The starting design was an antibody Fv directed at a PepSY domain-containing protein from Geodermatophilus pulveris.

Target sequence, possibly a single domain of the protein: MQVGRDHALRIAREDALTAYRDLDAYDVTCEMQGEGWKIDYTPKDQRARGGGPHYVISGDSGDIVSKRYEQ

Starting design: VH: QVQLQQSGAELVKPGASVKLSCTPSGFTFPIFQVQWVKQRPEQGLEWIGRIYLGIGFIKYDPKFQGKATITADTSSNTAYLQLSSLTSEDTAVYYCASKLSSGTLSVAMDYWGQGTTVTVSS VL: DIEMTQSPSSLGVSVGEKVTMSCKSSQNLLLKFNGKNMLAWYQQKPGQSPKLLIYWASTRDSGVPDRFTGTGSGTDFTLTISSVKAEDLAVYYCQQVRIVPKTFGAGTKLELK

The predicted pose of the binder on its target:
């Protein structure tokens, strides 16, 4: 595997900042799932509607291979 | 017009170093990733490496470690390719290419620079 | 590293002919997460930069004519030009984009007979 957890999280954050103003409003999970890092931003405020961004980042290339925004 | 602007042609002597640049032009959104590709005369394409500009995360083809150094200046969205200890094998056109943040999840290179010709003369 | 093998290395054609060319990878390019084959095709005309034609093995990039068709899965891929035009004379490269380094095939040169 060529891309570790910390790099995957930084790649996701750089993309998320293009669409979300305050990433500190979210809890972030990052789990290796097969060959990819599954990264999910979940609102800290339980009353929030929708959610944060979600990613799968390849552990073998570092590319974002799945992305979904919730706004 | 959206394009990647590369620095001009280089005529250099063996043993020297050269630094090539790649800068977006006409873009309304940031470049996220820049990749470098080598093409020797009448030969195919070779992937050199990639940088994520915002975080400076770099990956090289092992064949180019020690030969190529990829850097970036995030304030100008400019990526650089430095080639050291030049030999005739380094005579080639060097392309930069990018996947833009507004692009698809194709992970293919959507935009290509015009190429920079490096000629190493004996 | 994933090796990419293209064949033939060159191919002589007449305008209007159907052409196929092969690209084979040493490893499976199917990425389970998205169900996509991580394979791209590029066209390079003389004196020009490469241009993306097809990504995910079979999806045409915007503006690419429908005479260009990518097929295949796993390790075996094909680019087909249904009726060659003079402007299609170029070198065609495949590239795997699943694993770094993102290796290219050696290319198939399409020449006028």
């Amino acid at each position: 595997m060529q891309v570790g957890r910390d790099h995957a999280l930084r790649i996701a954050r750089e993309d998320a900042l293009t669409a979300y103003r305050d990433l500190d409003a979210y809890d972030v999970t990052c789990e290796m799932q097969g060959e990819g890092w599954k990264i999910d931003y979940t609102p800290k405020d339980q009353r929030a509607r929708g959610g944060g961004p979600h990613y799968v980042i390849s552990g073998d290339s570092g590319d974002i291979v799945s992305k979904r925004y919730e706004q | 017009q959206v394009q990647l602007q590369q620095s001009g042609a280089e005529l250099v002597k063996p043993g020297a170093s050269v630094k090539l640049s790649c800068t977006p032009s006409g873009f309304t959104f940031p470049i996220f990733q820049v990749q470098w590709v080598k093409q020797r005369p009448e030969q195919g394409l070779e992937w050199i490496g990639r940088i994520y500009l915002g975080i400076g995360f770099i990956k090289y083809d092992p064949k180019f470690q020690g030969k190529a150094t990829i850097t970036a200046d995030t304030s100008s969205n400019t990526a650089y390719l430095q080639l050291s200890s030049l030999t005739s094998e380094d005579t080639a056109v060097y392309y930069c290419a990018s996947k833009l943040s507004s692009g698809t999840l194709s992970v293919a290179m959507d935009y290509w620079g015009q190429g920079t010709t490096v000629t190493v003369s004996s | 590293d994933i090796e990419m093998t293209q064949s033939p290395s060159s191919l002589g054609v007449s305008v209007g002919e159907k052409v196929t060319m092969s690209c084979k990878s040493s490893q499976n390019l199917l990425l389970k997460f998205n169900g996509k084959n991580m394979l791209a095709w590029y066209q390079q005309k003389p004196g020009q930069s490469p241009k993306l034609l097809i990504y995910w093995a079979s999806t045409r990039d915007s503006g690419v004519p429908d005479r260009f068709t990518g097929t295949g899965s796993g390790t075996d891929f094909t680019l087909t030009i249904s009726s060659v035009k003079a402007e299609d004379l170029a070198v065609y490269y495949c590239q795997q984009v699943r694993i770094v380094p993102k290796t290219f095939g050696a290319g198939t040169k399409l020449e006028l007979k």

All structures were predicted, and all outcomes came from comparing modelled interfaces rather than from measurement. Binder residues carry the prefix H: (heavy chain) or L: (light chain) and are numbered sequentially along each chain, while target residues have no prefix.

Initially, H:Phe32, H:Tyr52, H:Ile55 and H:Phe57 covered the target helix around Ile11 and Glu14. The loop from Asp60 to Asp63 received hydrogen bonds from H:Gln33, H:Arg50, H:Tyr52 and L:Val100, and a salt bridge from L:Lys102. CDR-H3 and CDR-L1 lay against the strand from Val65 to Lys67. Each candidate carried one replacement in the template, the best design up to that point.

## Candidate 1: H:Y52L

The CDR-H2 replacement H:Y52L underperformed the starting design in silico. Tyrosine had rested against Ile11 and Gly62 and hydrogen-bonded to the Gly62 backbone, whereas leucine reached only Ile11. Neighbouring CDR-H2 residues also lost contacts, suggesting that the long, polar-tipped ring both linked helix to loop and supported its neighbours.

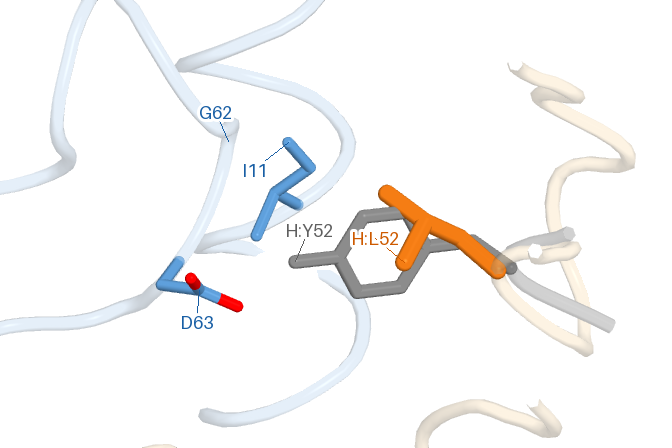
H:Y52L near Ile11, Gly62 and Asp63, with the old side chain gray, the new one orange and target residues blue. Dashes in these pictures mark polar contacts in a single prediction; the text counts only contacts that most of the models share.

## Candidate 2: H:F57R

With H:F57R, also in CDR-H2, predicted binding was far weaker. Phenylalanine had covered Val3, His7 and Ile11. Arginine kept Ile11, hydrogen-bonded to His7 and paired with Glu14, but brought its positive charge close to Arg10, while H:Tyr52 lost its Ile11 contact and its bond to Gly62. Repulsion and lost nonpolar cover probably outweighed the new salt bridge.

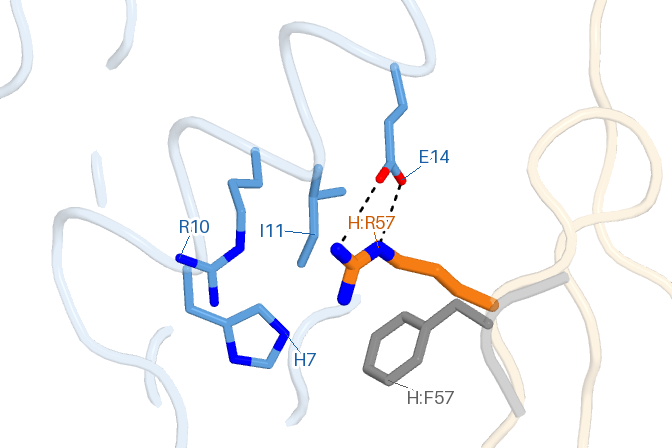
H:F57R near His7, Arg10, Ile11 and Glu14, with the old binder overlaid on the new pose.

## Candidate 3: H:L105P

H:L105P, in CDR-H3, was predicted to bind more tightly and became the template. Leucine had touched Ser66 and Lys67, while proline lay along Ile64, Val65 and Ser66. L:Asn34 gained a hydrogen bond to the Val65 backbone, and H:Phe32 reached Thr18. Proline restricts the backbone and may have held the loop in a shape that suited the strand.

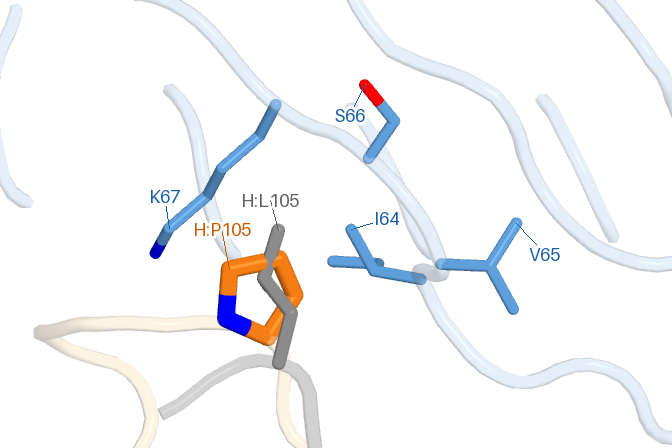
H:L105P beside Ile64, Val65, Ser66 and Lys67.

## Candidate 4: H:G103P

A further proline in that loop, H:G103P, underperformed in silico and was dropped. Both glycine and proline merely grazed Lys67. However, the backbone hydrogen bond to Lys67 passed from H:Ser101 to H:Ser102, and H:Ser101 bonded to Asp15 instead. The cost therefore seemed to lie in a reshaped loop.

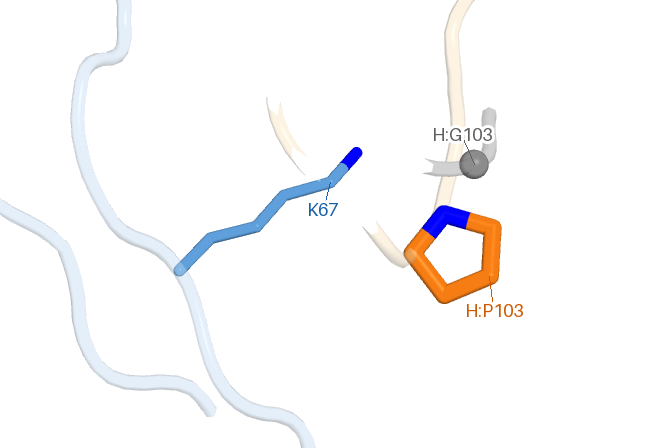
H:G103P beside Lys67.

## Candidate 5: H:S101Y

H:S101Y, again in CDR-H3, was predicted to bind more weakly than the template. Tyrosine met Thr18 and hydrogen-bonded to the Glu14 backbone, but gave up the bond that serine's backbone had made to Lys67. H:Phe32 also exchanged Thr18 for Ile11, so the two rings may have competed for space along the helix.

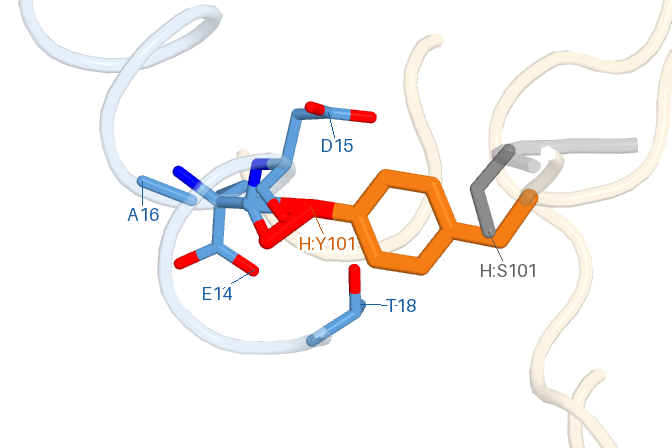
H:S101Y near Glu14, Asp15, Ala16 and Thr18.

## Candidate 6: H:F32L

The CDR-H1 replacement H:F32L outperformed the template in silico and was carried forward alongside H:L105P. Phenylalanine had contacted Glu14 and Thr18, whereas leucine settled against Glu14 and Asp15. Asp63 traded its hydrogen bond with H:Gln33 for a salt bridge with H:Arg50. The smaller side chain may have fitted the helix better and allowed that charged pair to close.

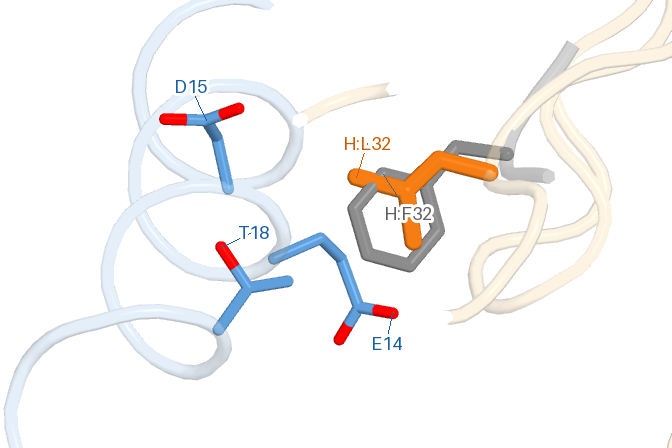
H:F32L against Glu14, Asp15 and Thr18.

## Candidate 7: H:S101Y

Repeated on the new template, H:S101Y left predicted binding about the same and was not adopted. This time tyrosine reached Thr18 while preserving the backbone bond to Lys67. Only H:F32L distinguished this candidate from candidate 5, suggesting that leucine had left room for the ring.

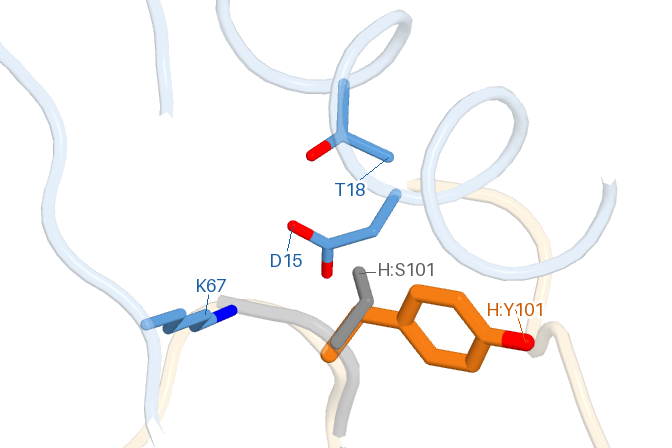
H:S101Y near Asp15, Thr18 and Lys67.

## Candidate 8: H:I55T

H:I55T, in CDR-H2, underperformed by a wide margin in silico. Like isoleucine, threonine lay against Arg10 and Glu14 and bonded to Arg10 through its backbone. With only small changes in hydrogen bonding elsewhere, the contacts did not explain so large a loss. One possibility was that the smaller, more polar residue covered the aliphatic stems of those side chains less well.

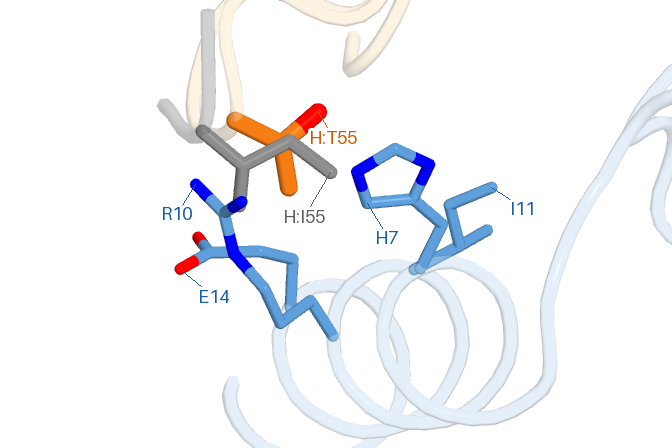
H:I55T near His7, Arg10, Ile11 and Glu14.

## Candidate 9: H:R50K

Weaker binding was predicted for H:R50K in CDR-H2. Lysine reproduced arginine's hydrogen bond to the Ser61 backbone and its salt bridge with Asp63. However, H:Phe57 lost Ile11, and the bond between L:Val100 and Asp60 was rearranged. Charge alone appeared insufficient, perhaps because arginine's longer reach and flat end group set the spacing here.

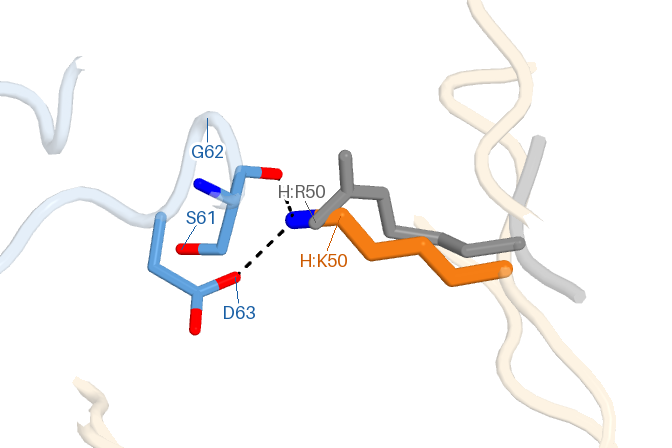
H:R50K beside Ser61, Gly62 and Asp63.

## Candidate 10: L:V100L

In CDR-L3, L:V100L roughly matched the template in silico and was not kept. Leucine retained valine's backbone bond to Gln2 and its contact with Ser61. It added packing against Gln2 but lost the main-chain hydrogen bond with Asp60, changes that may have offset each other.

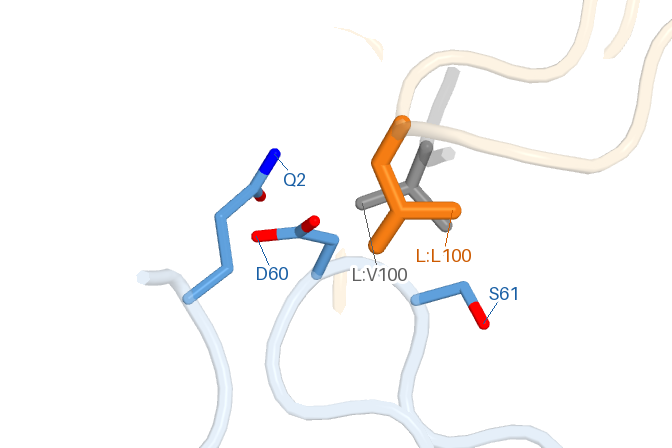
L:V100L near Gln2, Asp60 and Ser61.

## Candidate 11: L:V100N

The polar alternative L:V100N made no clear difference to predicted binding, so valine stayed. Asparagine kept the Asp60 bond and added one to the Ser61 backbone, while the Gln2 bond disappeared and L:Ile99 drew away from Asp60. The position seemed tolerant, plausibly because valine's hydrogen bonds came from its backbone.

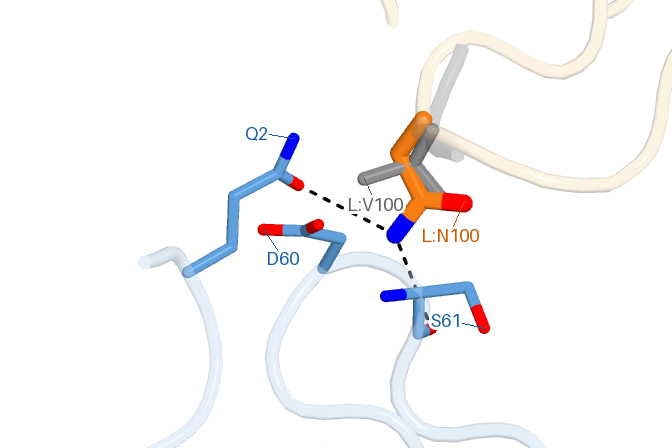
L:V100N near Gln2, Asp60 and Ser61.

## Candidate 12: L:F33A

The CDR-L1 truncation L:F33A performed about as well in silico as the template, which was retained. Phenylalanine had spread over Gln33, Glu35, Gly36 and Val56, a patch that alanine only skimmed. L:Asn34 gained packing against Val65, and L:Val100 lost its main-chain bond with Asp60. Despite its broad footprint, the ring apparently contributed little overall.

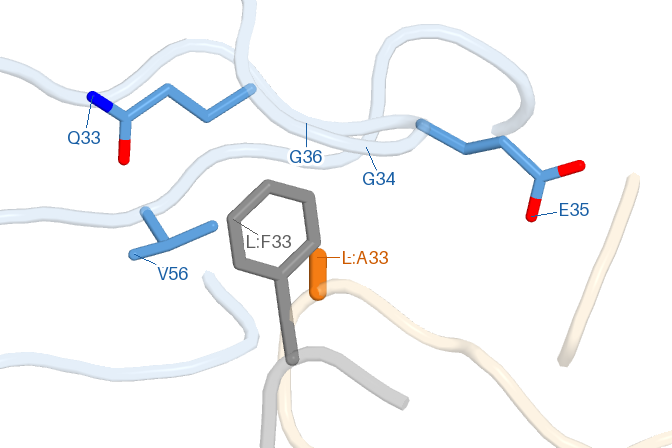
L:F33A facing Gln33, Glu35, Gly36 and Val56.

## Candidate 13: H:F57Q

The H:F57Q candidate was predicted to bind more weakly. Glutamine kept phenylalanine's contact with His7 but not those with Val3 and Ile11. H:Arg50 also lost its salt bridge, and H:Ile55 its bond to Arg10. Since both neutral and charged polar residues fell short here, the patch appeared to favor a large hydrophobic side chain.

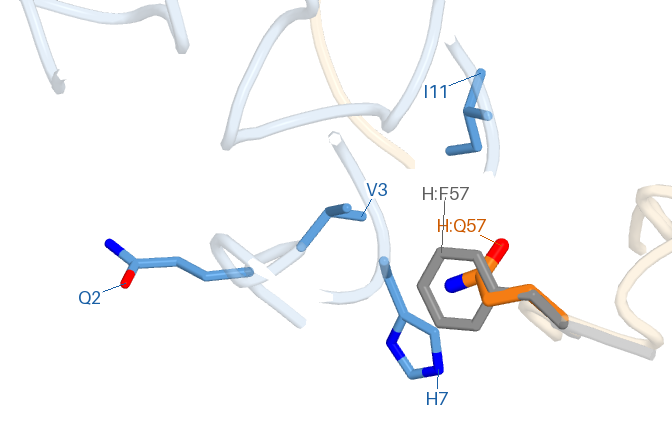
H:F57Q near Gln2, Val3, His7 and Ile11.

## Candidate 14: H:S101W

Predicted binding was essentially unchanged by H:S101W, and serine remained. Tryptophan preserved the backbone bond to Lys67 and leaned on Thr18, which H:Phe29 now touched as well. As in candidate 7, extra contact with Thr18 brought no evident benefit.

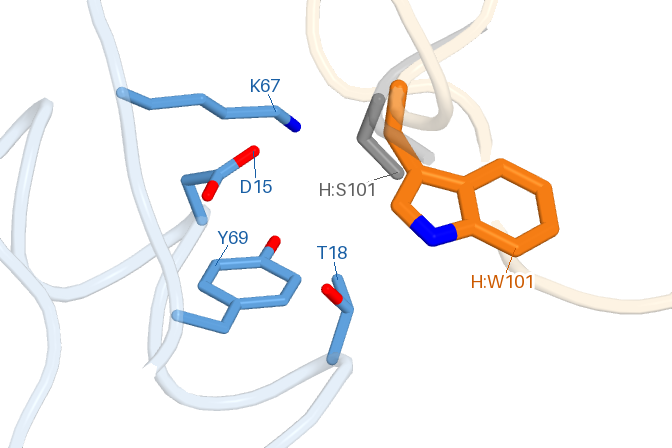
H:S101W near Asp15, Thr18, Lys67 and Tyr69.

## Candidate 15: L:I99R

L:I99R, in CDR-L3, came out about level with the template in silico and was not adopted. Arginine maintained isoleucine's contact with Asp60 and added a salt bridge to it. The cost of desolvating and ordering a flexible, charged side chain may have cancelled that attraction.

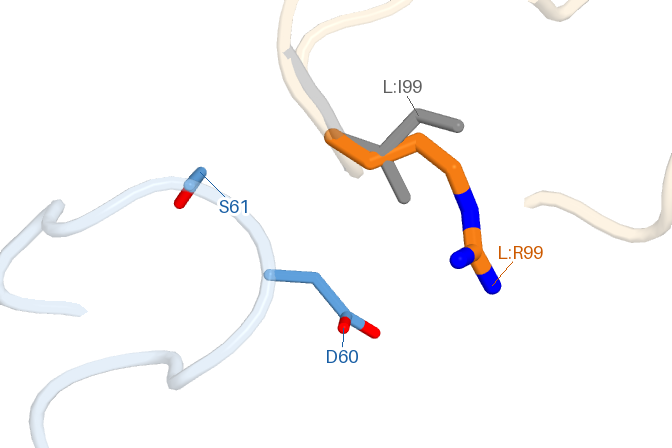
L:I99R beside Asp60 and Ser61.

## Final design and target preferences

The best design was candidate 6, which combined H:L105P and H:F32L. It far outperformed the starting design in silico, and its interface was predicted with confidence.

Final design: VH: QVQLQQSGAELVKPGASVKLSCTPSGFTFPILQVQWVKQRPEQGLEWIGRIYLGIGFIKYDPKFQGKATITADTSSNTAYLQLSSLTSEDTAVYYCASKLSSGTPSVAMDYWGQGTTVTVSS VL: DIEMTQSPSSLGVSVGEKVTMSCKSSQNLLLKFNGKNMLAWYQQKPGQSPKLLIYWASTRDSGVPDRFTGTGSGTDFTLTISSVKAEDLAVYYCQQVRIVPKTFGAGTKLELK

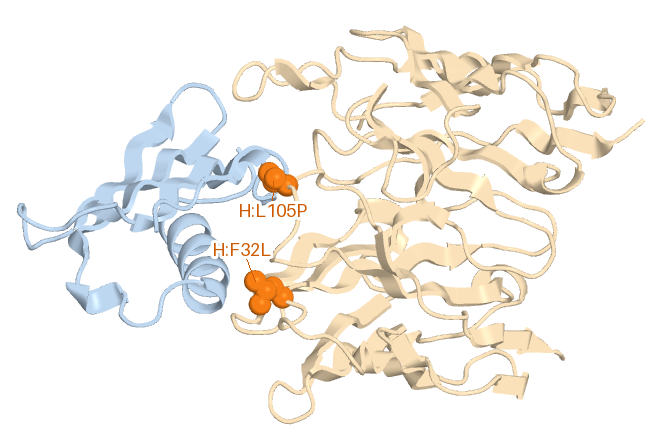
The final complex, with the target pale blue, the binder pale orange and the side chains from H:F32L and H:L105P as orange spheres.

The predictions favored hydrophobic cover on the target helix: phenylalanine at H:57 over Val3, His7 and Ile11, isoleucine at H:55 against Arg10 and Glu14, and leucine rather than phenylalanine at H:32. At the loop from Ser61 to Asp63, they favored the hydrogen-bonding ring of H:Tyr52 and arginine rather than lysine at H:50. Along the strand, they favored proline at H:105, glycine at H:103 and an intact backbone bond from H:101 to Lys67.

The changes to avoid, by the same predictions, were polar residues at H:55 or H:57, leucine at H:52, proline at H:103, and tyrosine at H:101 while H:32 was still phenylalanine. Positions L:33, L:99 and L:100 tolerated the replacements tried, but none of these improved predicted binding.